The binder covers a largely helical surface on a bacterial NusB/RsmB/TIM44 domain-containing protein, where aromatic and aliphatic side chains lie among a few polar ones. It is an 84-residue minibinder, with two helices following an N-terminal loop.

Target sequence: MIKVSRRKTRSYLLQALYARSIHGVHFQENAFLQTFFDEATLTSLDIPYLQAMFSGIIEKEAELLTIIHTYAPKFDITTMPVGNLLPIMIASYEMLYLTMDTIPEKVSINEAVELAKIFSDDTARTMVNGVLNAVKNDKITVLETSKKHTLQPQFFV

Starting binder sequence: MRRRFRRRGGYSREELRELLEEDRRDLEWLREILRRAEERLEEAEEDGEDEEEAEELEDRISILKTFISVVEQHIRQLERELNR

In silico complex, binder last:
Amino acid sequence: MIKVSRRKTRSYLLQALYARSIHGVHFQENAFLQTFFDEATLTSLDIPYLQAMFSGIIEKEAELLTIIHTYAPKFDITTMPVGNLLPIMIASYEMLYLTMDTIPEKVSINEAVELAKIFSDDTARTMVNGVLNAVKNDKITVLETSKKHTLQPQFFV
Amino acid sequence: MRRRFRRRGGYSREELRELLEEDRRDLEWLREILRRAEERLEEAEEDGEDEEEAEELEDRISILKTFISVVEQHIRQLERELNR
């Protein structure tokens, strides 16, 4: 049995979400994966997790943007670097909405910080960590806030 | 690097030019990050003691190249639409 890596899978989820944000509704996840990655790479990924996360994040875009807008008030969400935005969306979705398994919140936050390191130095990591700890500390309030839909889908459309 | 949050329906010619300029800025930014990562990888390989750092940098470089390829493909698409 081939062993799958959740960390590696998150980095590929990041790449797929970015490609979706660029190409919009015409984006085909399976075609993207087959074009950009060889078969050995794909067999090492947790595909059920990847698919659940990809579709779920897109479905919850309005809620996730609302959360980020609320807990990063100094930043304009429309100009936030994608290297911060996507890791926050991944970890927030994991902590708030993912039901297929239980992921410790500290793991979700640490993995998002590692993803953010790809694109920037310490300031990006500090912002990502700060927002996600705010989400972790009061999930009930965060979920209530997300239902306000202060922002609408606009990043993946 | 940032990604603007809007877009529904088709694009006017002026909107296509704006998207193209944004993509070109993103590409320049991504290429600079890639350059820095490649420089760091060379330094790690010369030290010989930073194998874990070298592996992390190789992974980052691979991811950055995917981002660059995605943006490059989109630029070509926008250029074709402007020439239609």

At the outset, the binder's second helix lies across the target's Gln15, Tyr18, Ala19, Ile22, His23, Phe32 and Phe36, and also meets Lys117, Ile118 and Phe119. Its first helix reaches target Phe119, and its loop extends toward target Gln154 and Phe155.

The structures and binding effects described here come from prediction, so they are plausible estimates and none has been measured. Each step makes one or two replacements in the binder and is compared with the working design, the best one up to that point.

## Step 1: positions 26 and 63

This step puts phenylalanine in place of Asp26 and serine in place of Ile63. Asp26, on the first helix, only grazes target Tyr18, while Ile63, on the second, rests against target Gln15 and Ile118.

The modelled interaction gets far weaker, and the pair is dropped. The variant has no reliable placement on the target, so its contacts cannot be read. Serine may give up useful nonpolar packing, or the new ring may crowd Tyr18, but the two effects cannot be separated.

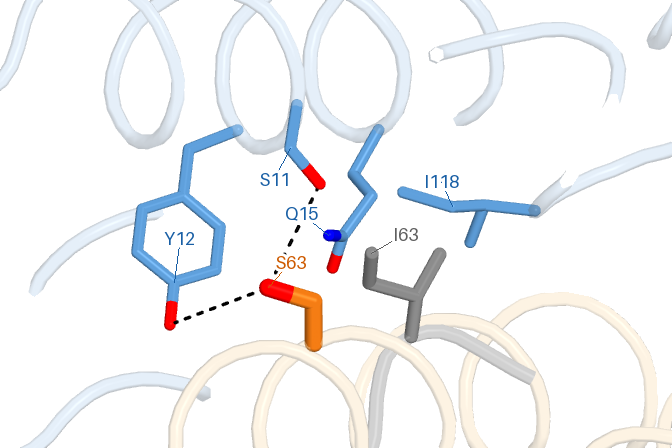
Serine in place of Ile63 near target Ser11, Tyr12, Gln15 and Ile118, with the old side chain gray, the new one orange and the target's residues blue. Only one of the repeated predictions is pictured each time, with dashes for its possible hydrogen bonds; the discussion ignores those that don't recur across predictions.

## Step 2: position 1

Valine goes in place of Met1, which lies against target Tyr18 and Val82 at the tip of the loop.

Predicted affinity is essentially unchanged, and methionine stays. The shorter valine only brushes the target from Thr79 to Val82, and binder Arg3 leaves target Ile22. These loop contacts apparently contribute little.

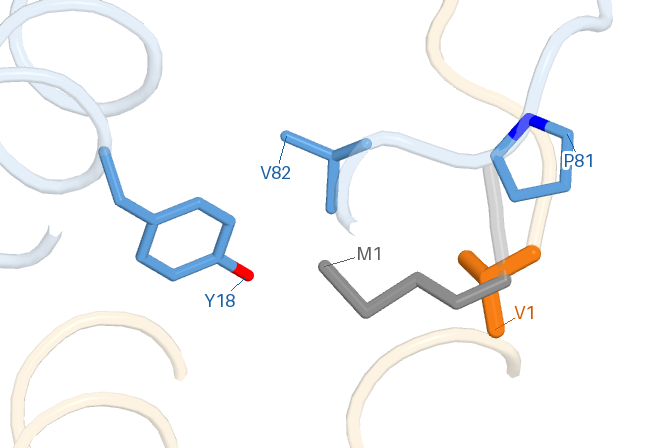
Valine in place of Met1, with target Tyr18, Pro81 and Val82.

## Step 3: positions 30 and 69

Here the binder takes isoleucine in place of Leu30 and lysine in place of Ser69. Leu30, on the first helix, makes glancing contact with target Tyr18 and Phe119. Ser69, on the second, sits against target Phe36.

The pair is computed to be neutral and is not kept. Ile30 still skims Tyr18, and Lys69 still meets Phe36. Binder Arg6 and Arg60 gain hydrogen bonds to the backbone of target Ile22 and Ile118, respectively, with no net benefit. Both replaced positions probably lie at the rim, where there is room for variation.

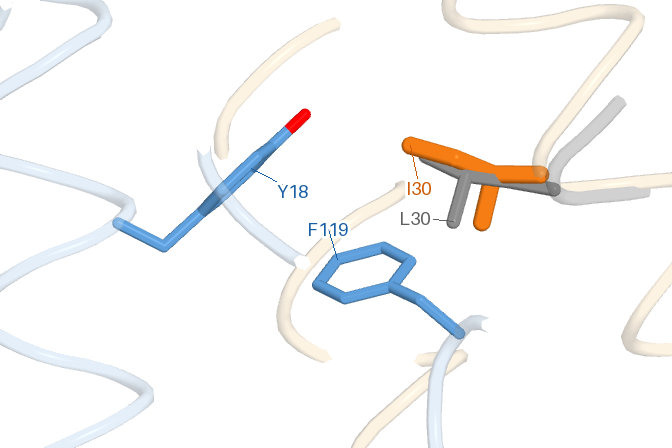
Isoleucine in place of Leu30, beside target Tyr18 and Phe119.

## Step 4: positions 5 and 67

The replacements are methionine in place of Phe5 and tryptophan in place of Phe67. From the loop, Phe5 contacts target Thr78 and Gln154. Phe67, on the second helix, nestles among target Leu14, Gln15, Tyr18 and Phe119.

Together they are expected to reduce affinity, so the working design stands. Met5 finds no lasting partner. Trp67 keeps the old neighbors and reaches target Gly83, but the binder shifts, and its Arg3, Leu64 and Ser69 come away from target Ile22, Phe119 and Phe36, respectively. The larger ring may be prying the helix out of position, although the loss of Phe5 could also matter.

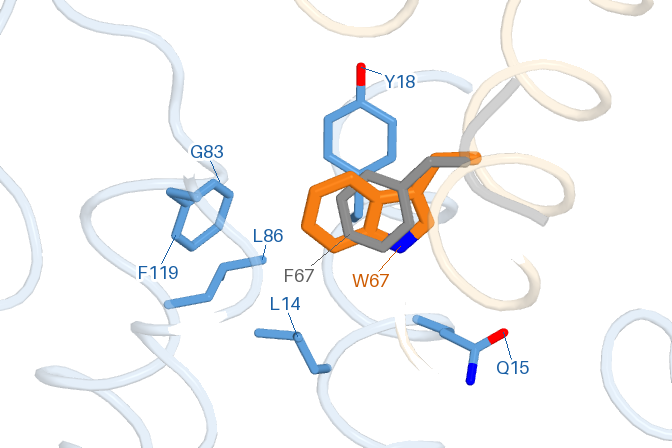
Tryptophan in place of Phe67, among target Leu14, Gln15, Tyr18, Gly83, Leu86 and Phe119.

## Step 5: position 3

Glutamine is tried in place of Arg3, a loop residue that hydrogen-bonds to the backbone of target Ser21 and leans on Ile22 and Phe155.

The modelled interaction holds level, and arginine remains. Gln3 trades all those partners for target Gln154, which suggests that neither the charge nor the hydrogen bond is important here.

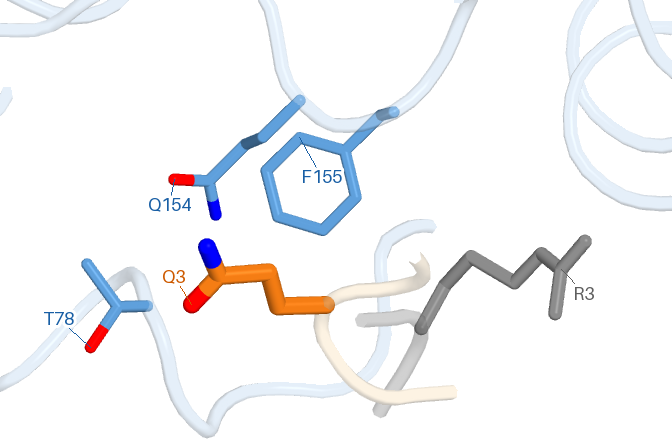
Glutamine in place of Arg3 near target Thr78, Gln154 and Phe155, with the old binder laid onto the new pose.

## Step 6: positions 8 and 70

This variant has histidine in place of Arg8 and methionine in place of Val70. Arg8, in the loop, hardly reaches target Val157, whereas Val70, on the second helix, fits against target Tyr18, Ala19 and Ile22.

The combination is computed to be unfavorable and is set aside. His8 has no stable contact, and Met70 touches target Ala19 and Phe32 while losing Tyr18 and Ile22. Binder Thr66 loses both its packing and its hydrogen bond with target Gln15, and Arg3 leaves target Ile22. Since Arg8 had so little contact, the likelier cause is a long methionine in a space suited to compact valine, though it is not tested alone.

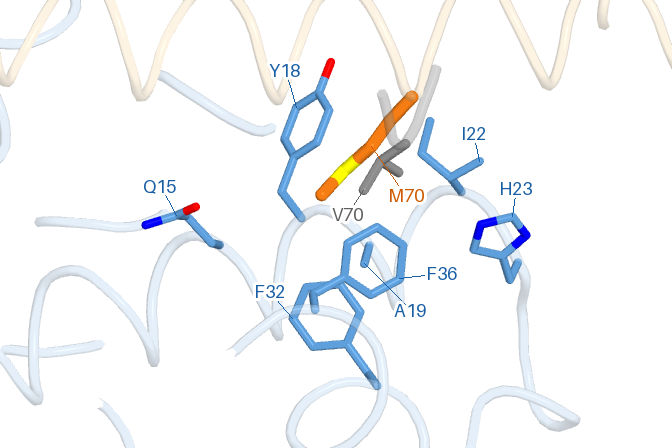
Methionine in place of Val70, with target Tyr18, Ala19, Ile22 and Phe32 among the surrounding residues.

## Step 7: position 69

Asparagine goes in place of Ser69, the second-helix neighbor of target Phe36.

No real change in affinity is expected, and the replacement is not adopted. Asn69 meets the same ring, as lysine did, so this contact seems indifferent to which of these polar side chains supplies it.

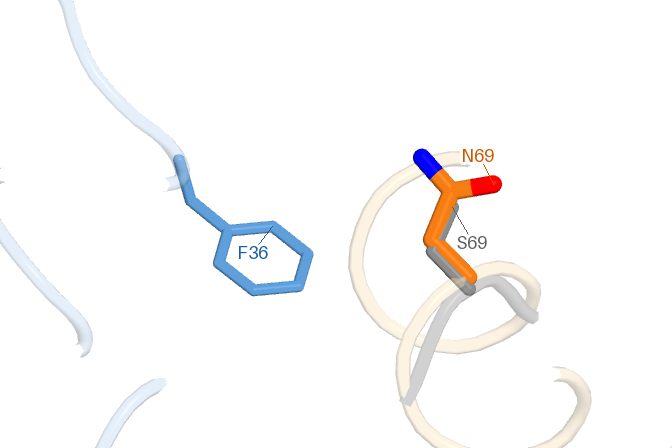
Asparagine in place of Ser69, next to target Phe36.

## Step 8: positions 60 and 70

The second helix receives tryptophan in place of Arg60 and phenylalanine in place of Val70. Arg60 lies along target Lys117 and Ile118, and Val70 against target Tyr18, Ala19 and Ile22.

This pair is computed to be strongly unfavorable and is discarded. The prediction cannot settle on a bound arrangement, which leaves no contacts to interpret. Crowding at position 70 would fit the methionine result, but a bulky, uncharged tryptophan at 60 could also be responsible.

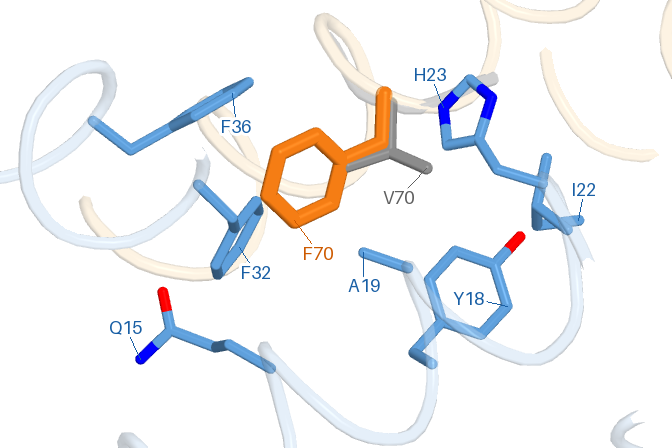
Phenylalanine in place of Val70, laid onto the earlier design's pose near target Tyr18, Ala19, Ile22, His23, Phe32 and Phe36.

## Step 9: positions 26 and 69

This step pairs glutamate in place of Asp26 with glycine in place of Ser69. Asp26 is only just within reach of target Tyr18, and Ser69 rests on target Phe36.

The modelled interaction gets stronger, and both replacements enter the working design. Glu26 lies against Tyr18 and hydrogen-bonds to it, while Gly69 has no persistent contact. The backbone of binder Val70 gains a hydrogen bond to target His23, although Arg3 and Leu64 lose their packing with target Ile22 and Phe119, respectively.

Glutamate's extra methylene plausibly brings the carboxylate within range of the tyrosine hydroxyl, a bond that the phenylalanine of step 1 could not make. Glycine may also let the helix settle closer, so the gain belongs to the pair.

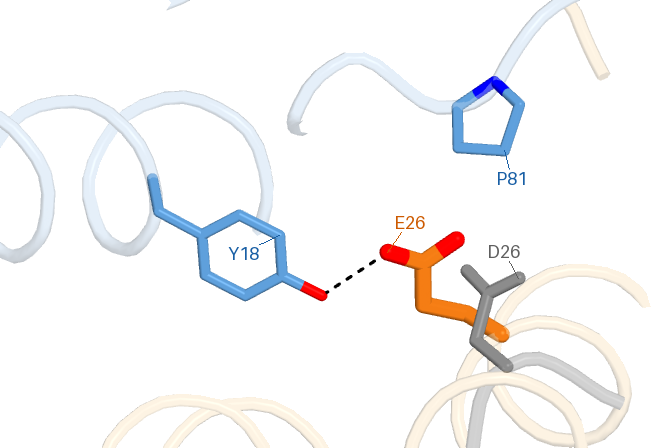
Glutamate in place of Asp26, with target Tyr18 and Pro81.

## Step 10: position 3

Histidine is tried in place of Arg3, which in the working design now only brushes target Gln154.

Computed affinity stays about where it was, and Arg3 is retained. His3 makes fuller contact with Gln154, but as with glutamine, rearranging this part of the loop seems to matter little.

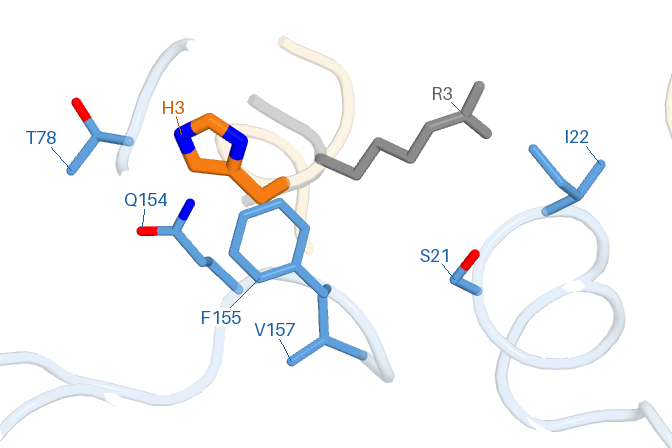
Histidine in place of Arg3, near target Ser21, Ile22, Gln154 and Phe155.

## Step 11: position 67

Leucine goes in place of Phe67, whose ring sits among target Leu14, Gln15, Tyr18 and Phe119.

The replacement is expected to enhance affinity and is carried forward. Leu67 keeps Gln15, Tyr18 and Phe119 but no longer reaches Leu14, and binder Thr66 loses its hydrogen bond and packing with Gln15.

Contacts alone do not explain the gain, since some are lost. A smaller hydrophobic side chain may seat the helix more comfortably, which would also fit the shifted pose seen with tryptophan. Here the effect can be assigned to a single replacement.

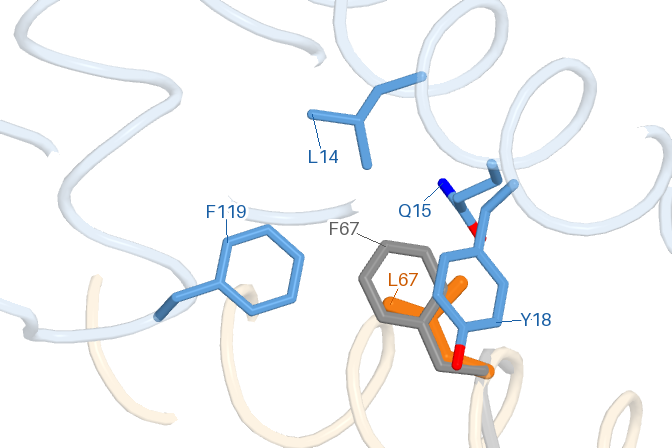
Leucine in place of Phe67, among target Leu14, Gln15, Tyr18 and Phe119.

## Step 12: position 8

The loop takes phenylalanine in place of Arg8, which at this stage has no regular contact with the target.

The effect is computed to be negligible, and arginine stays. Phe8 finds no steady partner either, and a hydrophobic ring presumably offers little without a surface to bury against.

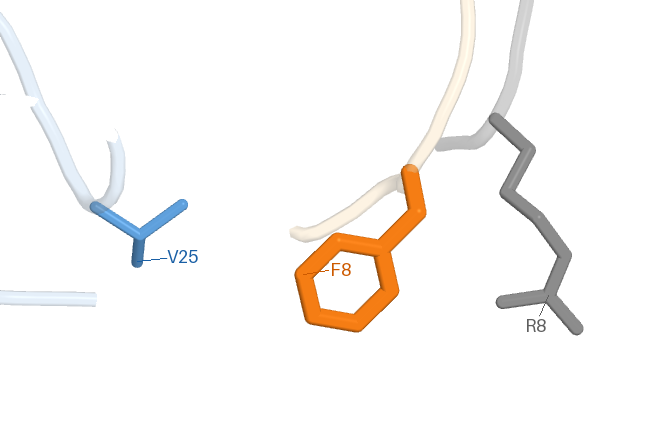
Phenylalanine in place of Arg8, with target Val25.

## Step 13: positions 23 and 60

The replacements are tyrosine in place of binder Asp23 and isoleucine in place of Arg60. Asp23, on the first helix, lightly touches target Ile22, and Arg60 runs along target Lys117 and Ile118.

With this pair the modelled interaction gets weaker, and neither is kept. Tyr23 presses against Ile22, and Ile60 retains both of arginine's neighbors. Binder Glu56 gains a salt bridge to target Lys117, and Thr66 recovers its hydrogen bond and packing with target Gln15. However, binder Glu26 loses its packing on target Tyr18, while the Val70 backbone bond and the Gln73 contact with target His23 both disappear.

The contacts around Tyr18 and His23 may be worth more than those gained, though either replacement could have disturbed them.

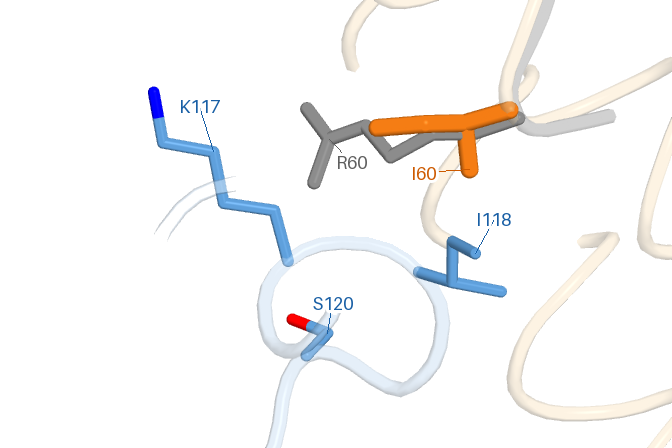
Isoleucine in place of Arg60, beside target Lys117, Ile118 and Ser120.

## Step 14: positions 59 and 66

On the second helix, glutamate goes in place of Asp59 and valine in place of Thr66. Asp59 has no consistent target partner, and Thr66 contacts target Phe36.

Predicted affinity barely moves, so the working design is unchanged. Glu59 remains unengaged, while Val66 touches target Phe32, Phe36 and Phe37. Trading a hydroxyl for a methyl group suits these aromatic neighbors chemically, yet the pair shows no advantage.

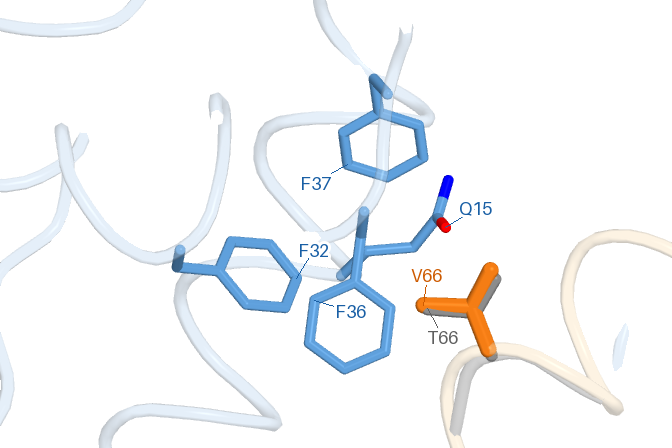
Valine in place of Thr66, from the paired variant, with target Gln15, Phe32, Phe36 and Phe37.

## Step 15: position 66

Valine in place of Thr66 is now tried alone, again starting from threonine's contact with target Phe36.

It is computed to be neutral, and threonine stays. Val66 again reaches target Phe32, Phe36 and Phe37, so Glu59 is unlikely to have been hiding a benefit. The added contact may be too shallow to matter.

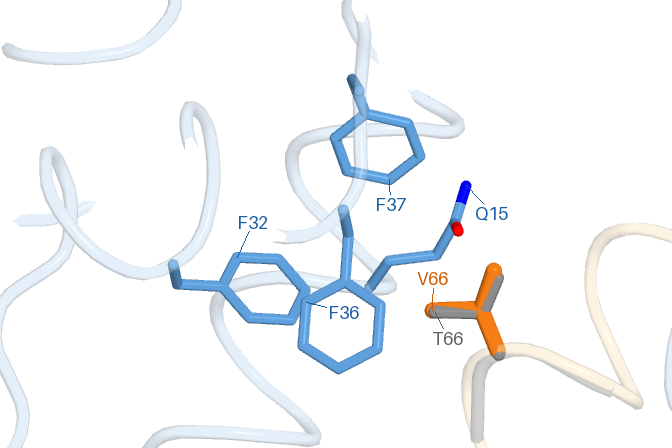
Valine in place of Thr66 as a single replacement, with target Gln15, Phe32, Phe36 and Phe37.

## The resulting design

The best design overall comes from step 11 and differs from the start at Glu26, Leu67 and Gly69. Its modelled interaction is far stronger than the starting binder's, and its interface is predicted with confidence.

Final binder sequence: MRRRFRRRGGYSREELRELLEEDRRELEWLREILRRAEERLEEAEEDGEDEEEAEELEDRISILKTLIGVVEQHIRQLERELNR

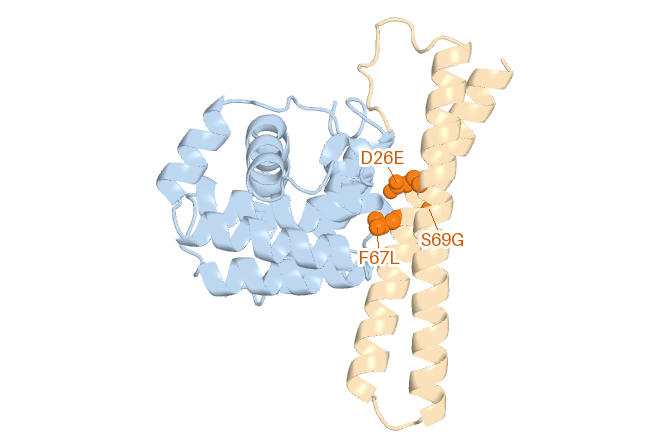
The whole final complex, with the target pale blue, the binder pale orange and the side chains that differ from the start shown as orange spheres.

## What this target wants

The predictions favor a helix with modestly sized hydrophobic side chains along the target surface from Phe119 past Tyr18 to Ile22. The clearest preference is leucine over phenylalanine at binder position 67, facing target Gln15, Tyr18 and Phe119. Compact valine appears to suit position 70, against target Ala19, Ile22, Phe32 and Phe36. Binder Ile63, Leu64 and Val71 extend this nonpolar face, and Trp29 and Ile33 cover target Phe119 from the first helix, although none of these is varied alone.

At the polar edges, the predictions favor glutamate at binder position 26, hydrogen-bonded to target Tyr18, in combination with glycine at 69. Target His23 is engaged by the binder's Val70 backbone, Gln73 and His74, an arrangement that seems worth preserving. Arg60 is the safer choice beside target Lys117 and Ile118.

The main thing to avoid appears to be extra bulk at binder positions 67 and 70. Aromatics at 23 and 26, serine at 63, and tryptophan or isoleucine at 60 also occur in variants with weaker predicted binding, though all this evidence comes from paired replacements. Changes at loop positions 1, 3 and 8, or at helix positions 30, 59 and 66, offer no computed gain. Across these designs, the predictions seem to reward a well-seated helix more than additional contacts.